The target was an endonuclease from Thermococcaceae.

Target sequence: MKVKTLTRELVTLATDLGLEAVPEYRTGDGTRIDVAVLKDGEKLLAIELENSYKWIRQRIVYNIVKASRAGFPELWIVYPFQAPSLGWIEEYAEELDVSISILKPEELKRALACF

Starting binder sequence: MTARELLDEYLEIMKVIEENWDELQAAIDKVEEELDGSGGPSVSSRRGKRRIIDVIFDFLRRKMGDDFERYKYAEEFFRRLIFQ

Predicted starting complex, target first:
């Protein structure tokens, strides 16, 4: 997965859709979200580009907490490998009011266009 | 302890890991090479995972010092994620 290319394509597509995509979004917790999607200042979607299978479940939990505390109601994990089983991780996402999806990189532009 | 309190602790641990990812990953890779080179337990086995967890927590104790001992619930939670 080419993270920089995909990020640039996301920003272009979001602009075409009347959305604002902010790469490297800084949170109030001192953390960073790979791409934040907003409209008229409203936080809509956090996107995390995960290019490694190492620690994927730990990173997904981390991404859920980041998105929740930053006020994003929806989180997409863009992941080029076989999607991990989440199990009880989905329960924590529900408790934190974050809708989570795991997407392949090739699905991302279509998913955003349908957002 | 609530889920939110547990995950707030987890956030702080993961911030340290993220800030030092390359150093931590290098330490993990070294142990993985030692396991492969010794003919011992697989990295994916329970014993191999325990070795990796020890590396991670020794790393966290070095970076966070006495503060890490206050994150007992996040430590237990992190172990749960690895062994499942």
């Amino acid at each position: 997965m080419k993270v920089k290319t995909l990020t640039r394509e996301l920003v272009t597509l979001a602009t075409d859709l009347g959305l604002e995509a902010v790469p490297e979004y800084r949170t109030g917790d001192g953390t960073r979200i790979d791409v934040a999607v907003l409209k008229d200042g409203e936080k809509l979607l956090a996107i995390e580009l995960e290019n490694s299978y190492k620690w994927i479940r730990q990173r997904i939990v981390y991404n859920i907490v980041k998105a929740s505390r930053a006020g994003f109601p929806e989180l997409w994990i863009v992941y080029p490998f076989q999607a991990p089983s989440l199990g009880w991780i989905e329960e924590y996402a529900e408790e934190l009011d974050v809708s989570i999806s795991i997407l392949k990189p090739e699905e991302l532009k279509r998913a955003l266009a349908c957002f | 302890m609530t889920a939110r309190e547990l995950l707030d602790e987890y956030l702080e641990i993961m911030k340290v890991i993220e800030e030092n990812w390359d150093e931590l990953q290098a330490a993990i890779d070294k142990v993985e090479e030692e396991l492969d080179g010794s003919g011992g337990p697989s990295v994916s086995s329970r014993r191999g995972k325990r070795r990796i967890i020890d590396v991670i927590f020794d790393f966290l104790r070095r970076k966070m010092g006495d503060d890490f001992e206050r994150y007992k619930y996040a430590e237990e939670f992190f172990r749960r994620l690895i062994f499942q």

All structures and binding outcomes described here were computed, not measured.

## Trial 1

Leu11Tyr + Phe77Leu changed two helices. Leu11 had packed against target Asp29, Tyr62, Val65, Lys66 and Arg69, and Phe77 against target Val61, Trp88 and Tyr92. Predicted affinity rose, making this the parent sequence. Tyr11 kept leucine's contacts and added hydrogen bonds to target Asp29 and Thr31, a plausible benefit, although the changes were not separated. Leu77 retained the two aromatic partners.

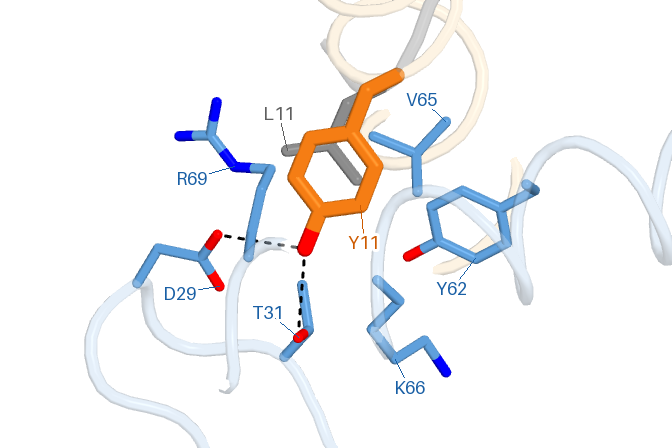
Leu11Tyr near target Asp29, Thr31 and Tyr62, with the old side chain gray, the new one orange and target residues blue. These views use one predicted model apiece and draw its polar contacts as dashes; the text goes by what most predictions agree on, which may be fewer bonds.

## Trial 2

Ala3Leu + Glu18Asp + Ile56Val came next. Ala3 had grazed target Tyr92 and Glu95, Glu18 had hydrogen-bonded to target Tyr62 and paired with Lys66, and Ile56 had touched target Trp55. The predicted effect was positive, and all three were kept. The longer Leu3 packed against both neighbors, perhaps explaining the gain. Asp18 kept only the Tyr62 interaction, and Val56 still met Trp55.

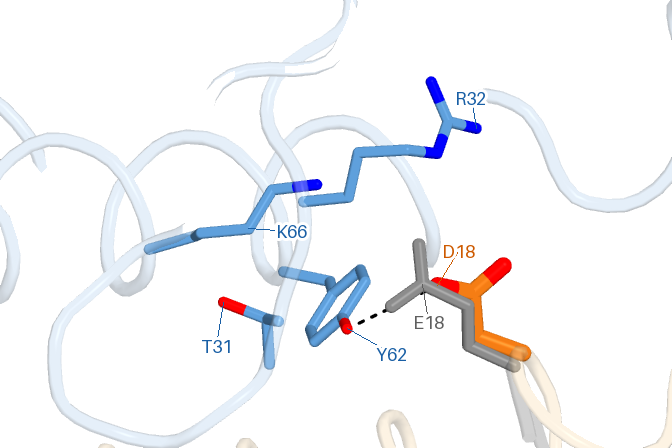
Glu18Asp with target Thr31, Arg32, Tyr62 and Lys66.

## Trial 3

Arg4Leu replaced a residue that had packed against target Glu95 and Leu96, holding Glu95 by a salt bridge and a backbone hydrogen bond. Predicted affinity was essentially unchanged, so Arg4 stayed. Leu4 only brushed those residues, suggesting that arginine's polar contacts contributed little.

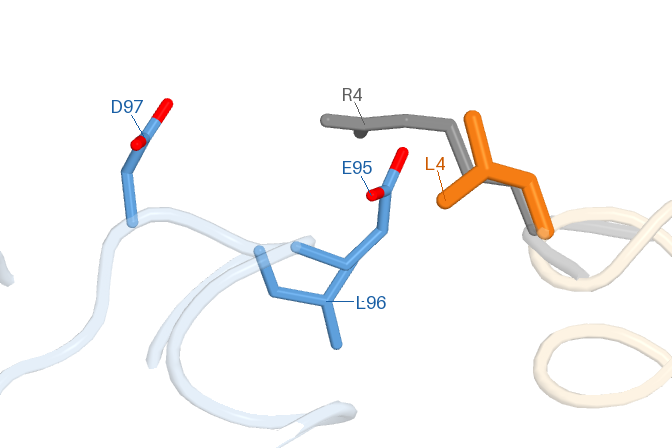
Arg4Leu with target Glu95, Leu96 and Asp97.

## Trial 4

In Gln25Asp + Glu32Met, Gln25 had lightly touched target Lys54, while Glu32 had formed a salt bridge with it. The predicted effect was neutral, and neither was adopted. Asp25 took over the bridge and Met32 made only glancing contact, so one acidic partner may simply have replaced another.

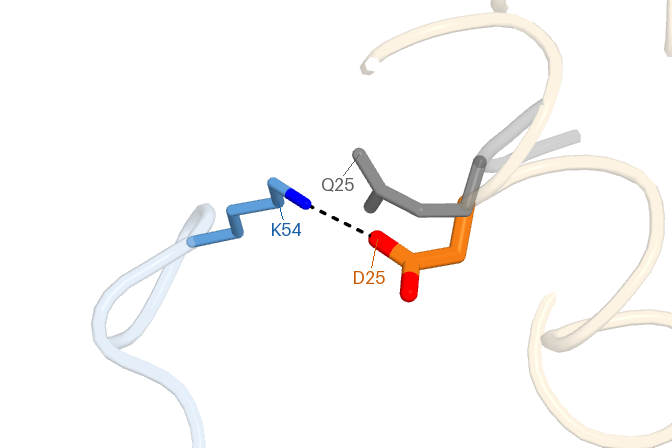
Gln25Asp with target Lys54.

## Trial 5

Leu77Thr altered a side chain lying against target Trp88 and Tyr92. Predicted affinity fell, and Leu77 was retained. Thr77 made no lasting contact, probably being too short and polar to cover these aromatic rings.

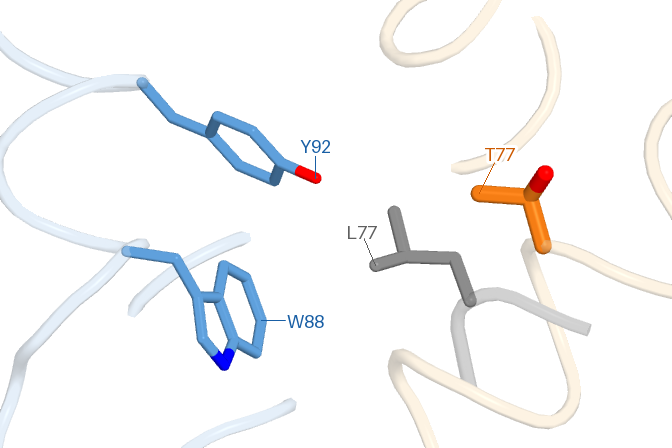
Leu77Thr with target Trp88 and Tyr92.

## Trial 6

Leu7Phe enlarged a residue seated among target Val65, Tyr92 and Leu96. Predicted affinity fell sharply, and the change was dropped. Phe7 additionally reached target Val61, but binder Arg4 lost its contacts with Glu95's charge and backbone and with Leu96. The ring may have been too bulky, disturbing the fit of the helix.

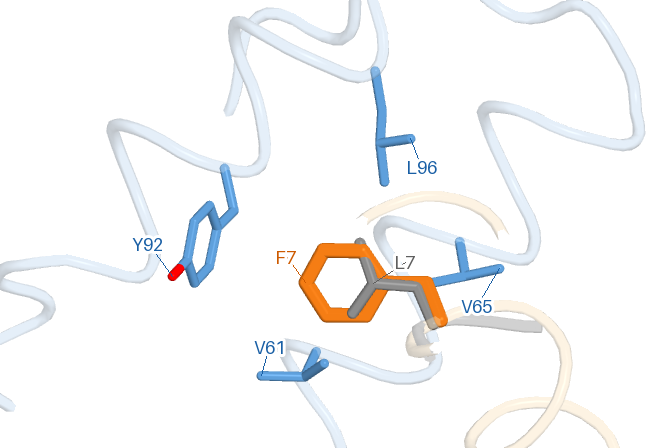
Leu7Phe with target Val61, Val65, Tyr92 and Leu96.

## Trial 7

Tyr11Ala + Ile28Val + Leu81Tyr spanned the interface. Tyr11 had hydrogen-bonded to target Asp29 and Thr31, Ile28 had touched target Trp55, and Leu81 had packed against target Gln58, Val61, Trp88 and Ile89. The predicted effect was strongly negative, leaving the parent sequence in place. Ala11 reached only Tyr62 and Val65, Val28 lost Trp55, and Tyr81 lost Val61 and Ile89. Any of these losses could have contributed.

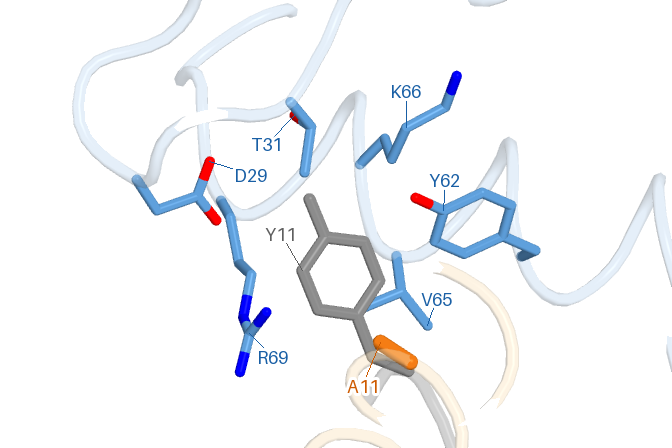
Tyr11Ala with target Asp29, Thr31, Tyr62, Val65, Lys66 and Arg69.

## Trial 8

Arg4Asp + Leu77Phe changed the binder's partners for target Glu95 and Leu96, and for target Trp88 and Tyr92, respectively. A large fall in predicted affinity followed, and both were discarded. Phe77 kept the aromatic contacts, while Asp4 made no stable ones. Because leucine had been tolerated at position 4, repulsion from Glu95 was likelier than the mere loss of arginine, though Phe77 may have shared responsibility.

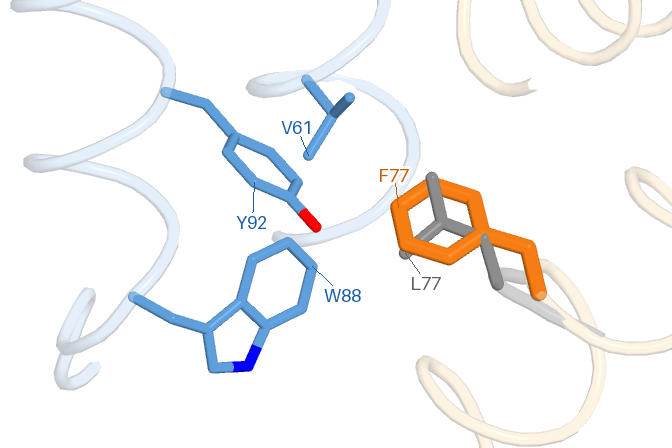
Leu77Phe with target Val61, Trp88 and Tyr92.

## Trial 9

Phe78Thr + Ile82Val shortened two side chains in the third helix. Phe78 had packed against target Trp55 and Gln58, and Ile82 had skimmed target Arg57 and Gln58. Predicted affinity fell steeply, so neither was kept. Both new residues lacked persistent contacts. Losing the well-packed phenylalanine probably mattered more, although it was not tested alone.

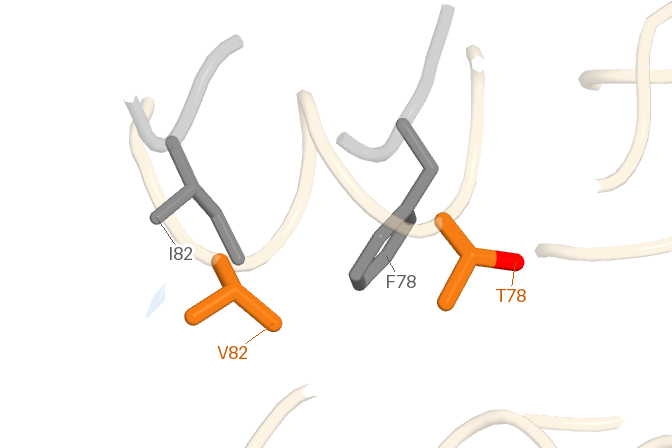
Phe78Thr + Ile82Val, with the old binder overlaid on the new pose and no target residue close enough to draw.

## Trial 10

Ile28Thr placed a hydroxyl group where isoleucine had touched target Trp55. Predicted affinity rose, and the change entered the parent sequence. Thr28 kept that contact and hydrogen-bonded to target Lys54, while binder Gln25 and Glu32 gained hydrogen bonds to target Lys54 and Tyr53, respectively. Threonine apparently suited this boundary between aromatic and charged surface.

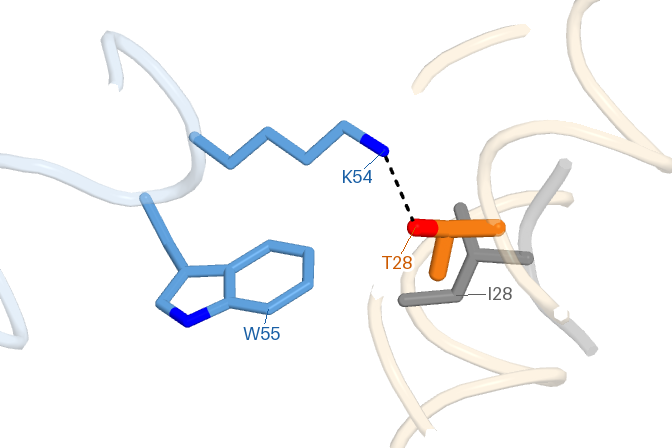
Ile28Thr with target Lys54 and Trp55.

## Trial 11

Leu81Glu + Gln84Met altered the binder's C-terminal end. Leu81 had packed against target Arg57, Gln58, Val61, Trp88 and Ile89, and Gln84 had touched Arg57 and hydrogen-bonded to Trp88. The predicted effect was markedly negative, and the pair was rejected. Glu81 bonded to Arg57 and Trp88 but lost Val61 and Ile89, while Met84 scarcely reached Arg57. The new polar bonds probably could not replace hydrophobic packing.

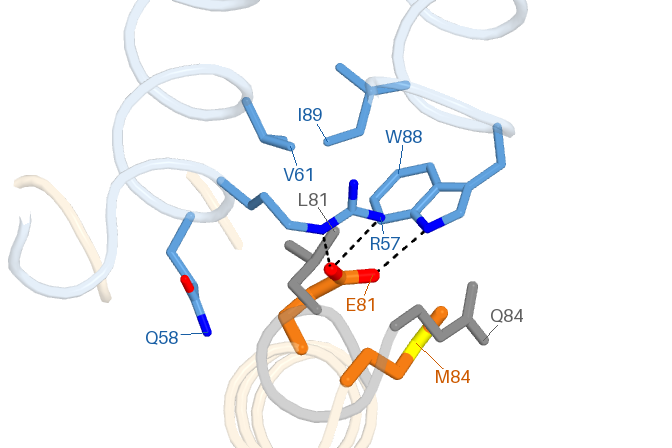
Leu81Glu + Gln84Met with target Arg57, Gln58, Val61, Trp88 and Ile89.

## Trial 12

Val56Ile restored the original residue at a contact with target Trp55. Predicted affinity held level, and Val56 remained. Isoleucine packed against the same ring, suggesting that the gain in trial 2 had come from the other changes.

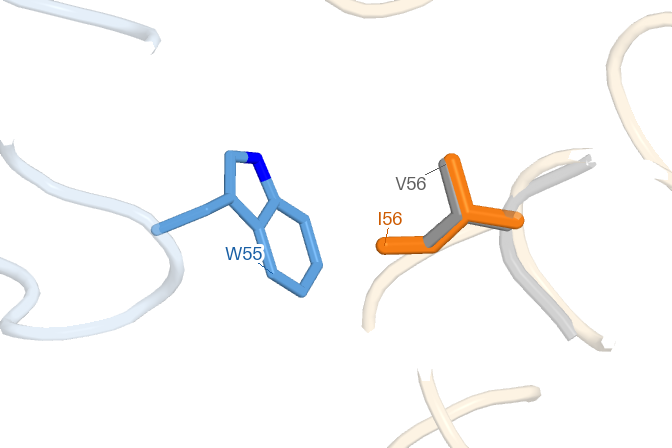
Val56Ile with target Trp55.

## Trial 13

Leu24Phe + Ile82Tyr introduced two aromatic rings. Leu24 had contacted target Trp55, and Ile82 target Gln58. Predicted affinity rose, and both were carried forward. Both rings packed against Trp55, probably enclosing it more fully, though their contributions were not separated. Binder Asp18 and Glu32 gained salt bridges to target Arg59 and Lys54, respectively, while binder Gln25 and Thr28 lost their hydrogen bonds to Lys54.

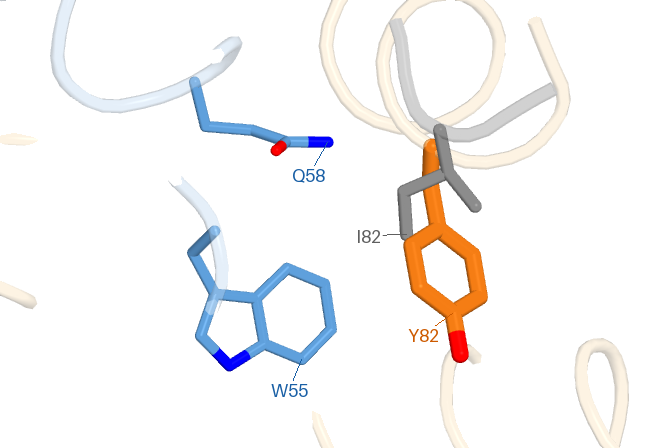
Ile82Tyr with target Trp55 and Gln58.

## Trial 14

Phe24Ser exchanged one of the rings against target Trp55 for a small polar group. Predicted affinity fell substantially, so Phe24 stayed. Ser24 made no consistent contact, and binder Thr28 also lost Trp55. Position 24 appeared to need hydrophobic bulk to support packing around the tryptophan.

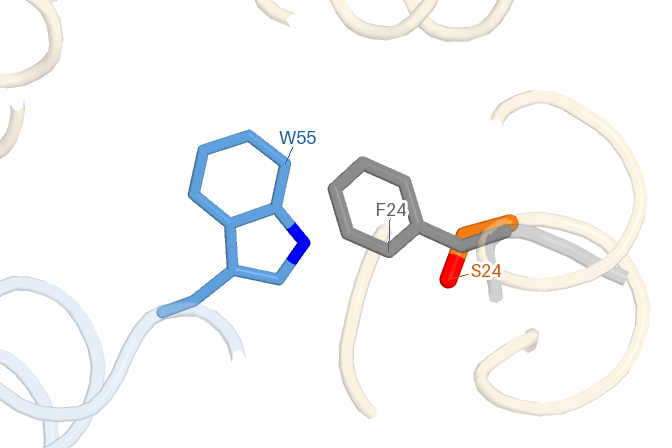
Phe24Ser with target Trp55.

## Trial 15

Asp29Thr + Leu81Glu changed the binder's Asp29, which had formed a salt bridge with target Lys54, and the leucine lying among target Val61, Trp88 and Ile89. The predicted effect was heavily negative, and neither was retained. Thr29 hydrogen-bonded to Lys54, but Glu81 had no stable partner. As in trial 11, a charge at this hydrophobic site was the likely cause, though it was never isolated.

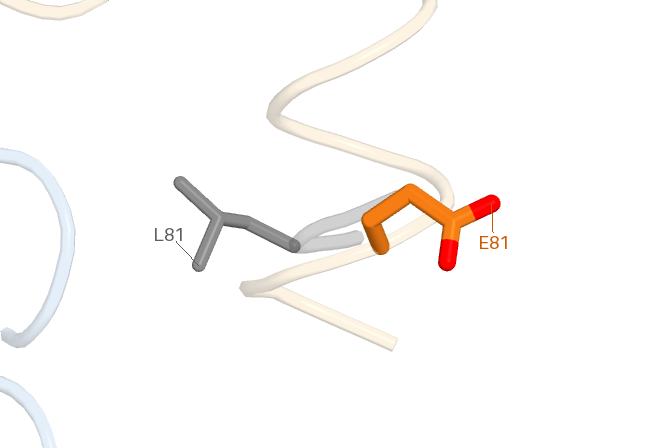
Leu81Glu, with the old binder overlaid on the new pose and no target residue near enough to draw.

## Trial 16

Glu9Asp + Glu33Arg + Ser44Lys involved three residues without regular target contacts. Predicted affinity barely moved, and the parent sequence stood. The replacements also stayed clear of the target, which probably explained why the added positive charge made little difference.

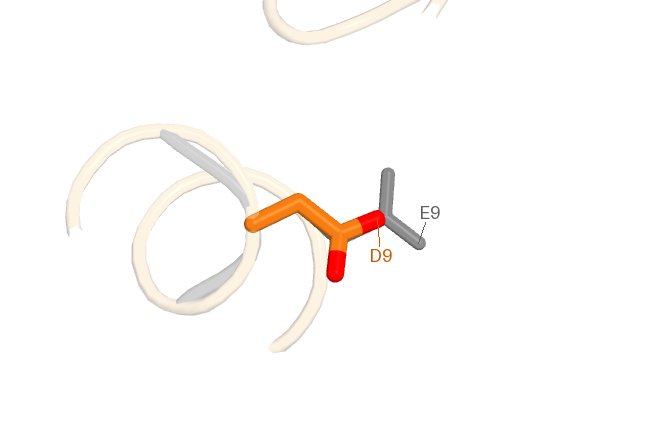
Glu9Asp, with no target residue close enough to draw.

## Trial 17

In Asp8Tyr + Tyr11Gln + Gln84Ala, Asp8 had paired with target Arg69, Tyr11 had hydrogen-bonded to target Asp29 and Thr31, and Gln84 had grazed target Arg57 and Trp88. The predicted effect was negligible, and the set was not adopted. Tyr8 packed against target Val65 and Arg69, Gln11 hydrogen-bonded to target Asp29 and Arg69, and Ala84 brushed Arg57. The new contacts may have offset those lost.

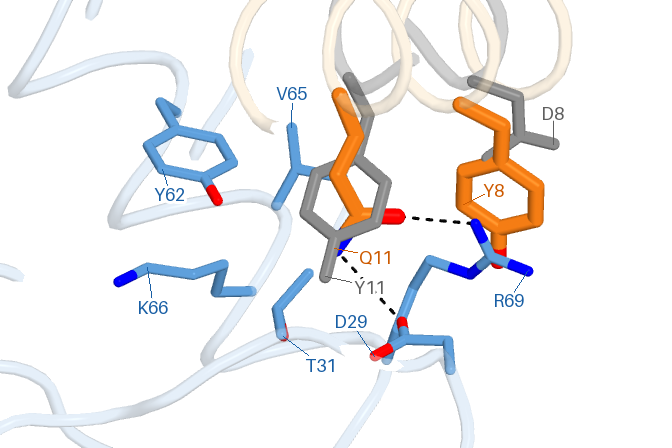
Asp8Tyr + Tyr11Gln with target Asp29, Thr31, Tyr62, Val65, Lys66 and Arg69.

## Trial 18

Arg4Asn + Leu7Trp replaced the arginine bonded to target Glu95 and the leucine against target Val65, Tyr92 and Leu96. Predicted affinity fell, and both were set aside. Asn4 lost steady contact, while Trp7 kept leucine's partners. Binder Leu77 also lost target Tyr92, consistent with crowding by a large ring, as inferred for Phe7, although Asn4 may have contributed.

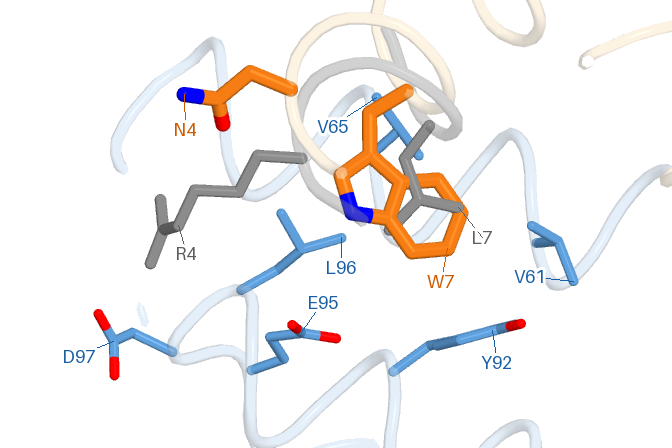
Arg4Asn + Leu7Trp with target Val61, Val65, Tyr92, Glu95, Leu96 and Asp97.

## Trial 19

In Arg47Glu + Arg80His, Arg47 had made no steady target contact, and Arg80 had rested against target Trp88. Predicted affinity stayed about the same, so both arginines remained. Glu47 was likewise out of contact and His80 still met Trp88, suggesting that neither position required arginine.

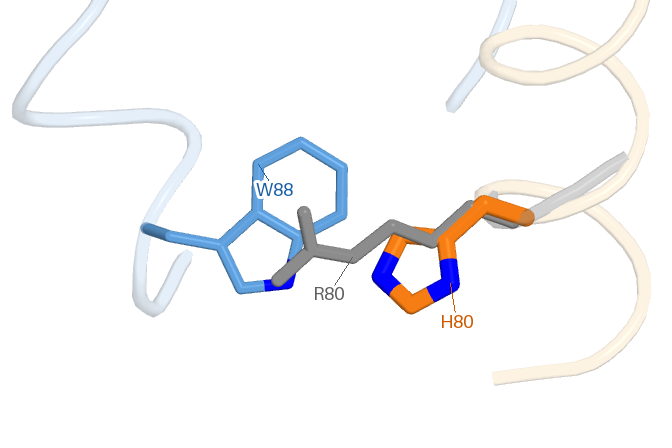
Arg80His with target Trp88.

## Final design

The best design was the parent sequence established in trial 13. It carried Ala3Leu + Leu11Tyr + Glu18Asp + Leu24Phe + Ile28Thr + Ile56Val + Phe77Leu + Ile82Tyr. Its interface was modelled with confidence, and its predicted affinity was far above that of the starting binder.

Final binder sequence: MTLRELLDEYYEIMKVIDENWDEFQAATDKVEEELDGSGGPSVSSRRGKRRIIDVVFDFLRRKMGDDFERYKYAEELFRRLYFQ

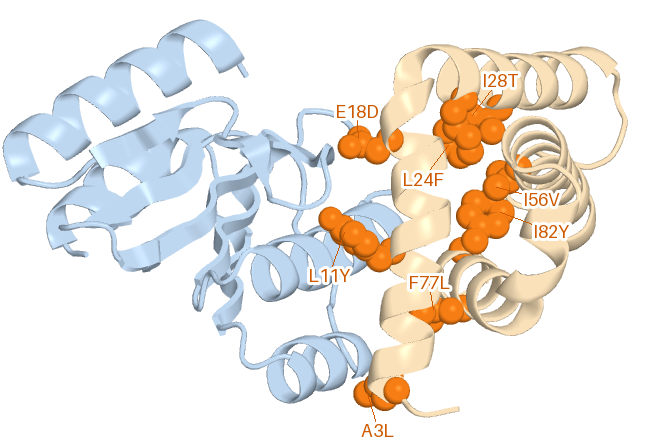
The final complex, with the target pale blue, the binder pale orange and side chains differing from the start as orange spheres.

## What the predictions favored

The predictions favored hydrophobic packing around target Trp55, with rings at binder positions 21, 24, 78 and 82, supported by Ile52 and valine or isoleucine at 56. Threonine suited position 28, beside target Lys54. On the target surface formed by Val61, Val65, Trp88, Ile89, Tyr92 and Leu96, they favored leucines at binder positions 3, 7, 77 and 81.

Between these patches, binder Tyr10, Tyr11, Met14 and Asp18 surrounded target Tyr62. Position 11 appeared to suit a side chain long enough to hydrogen-bond to target Asp29, either tyrosine or, alongside Tyr8, glutamine. Acidic binder residues faced target Lys54, Arg59 and Arg69, but salt bridges at the edges often seemed replaceable.

The predictions disfavored aromatic bulk at binder position 7 and small polar residues at 24 and 77. From combined changes only, they also argued against threonine at 78, glutamate or tyrosine at 81, and an acid at position 4 beside target Glu95.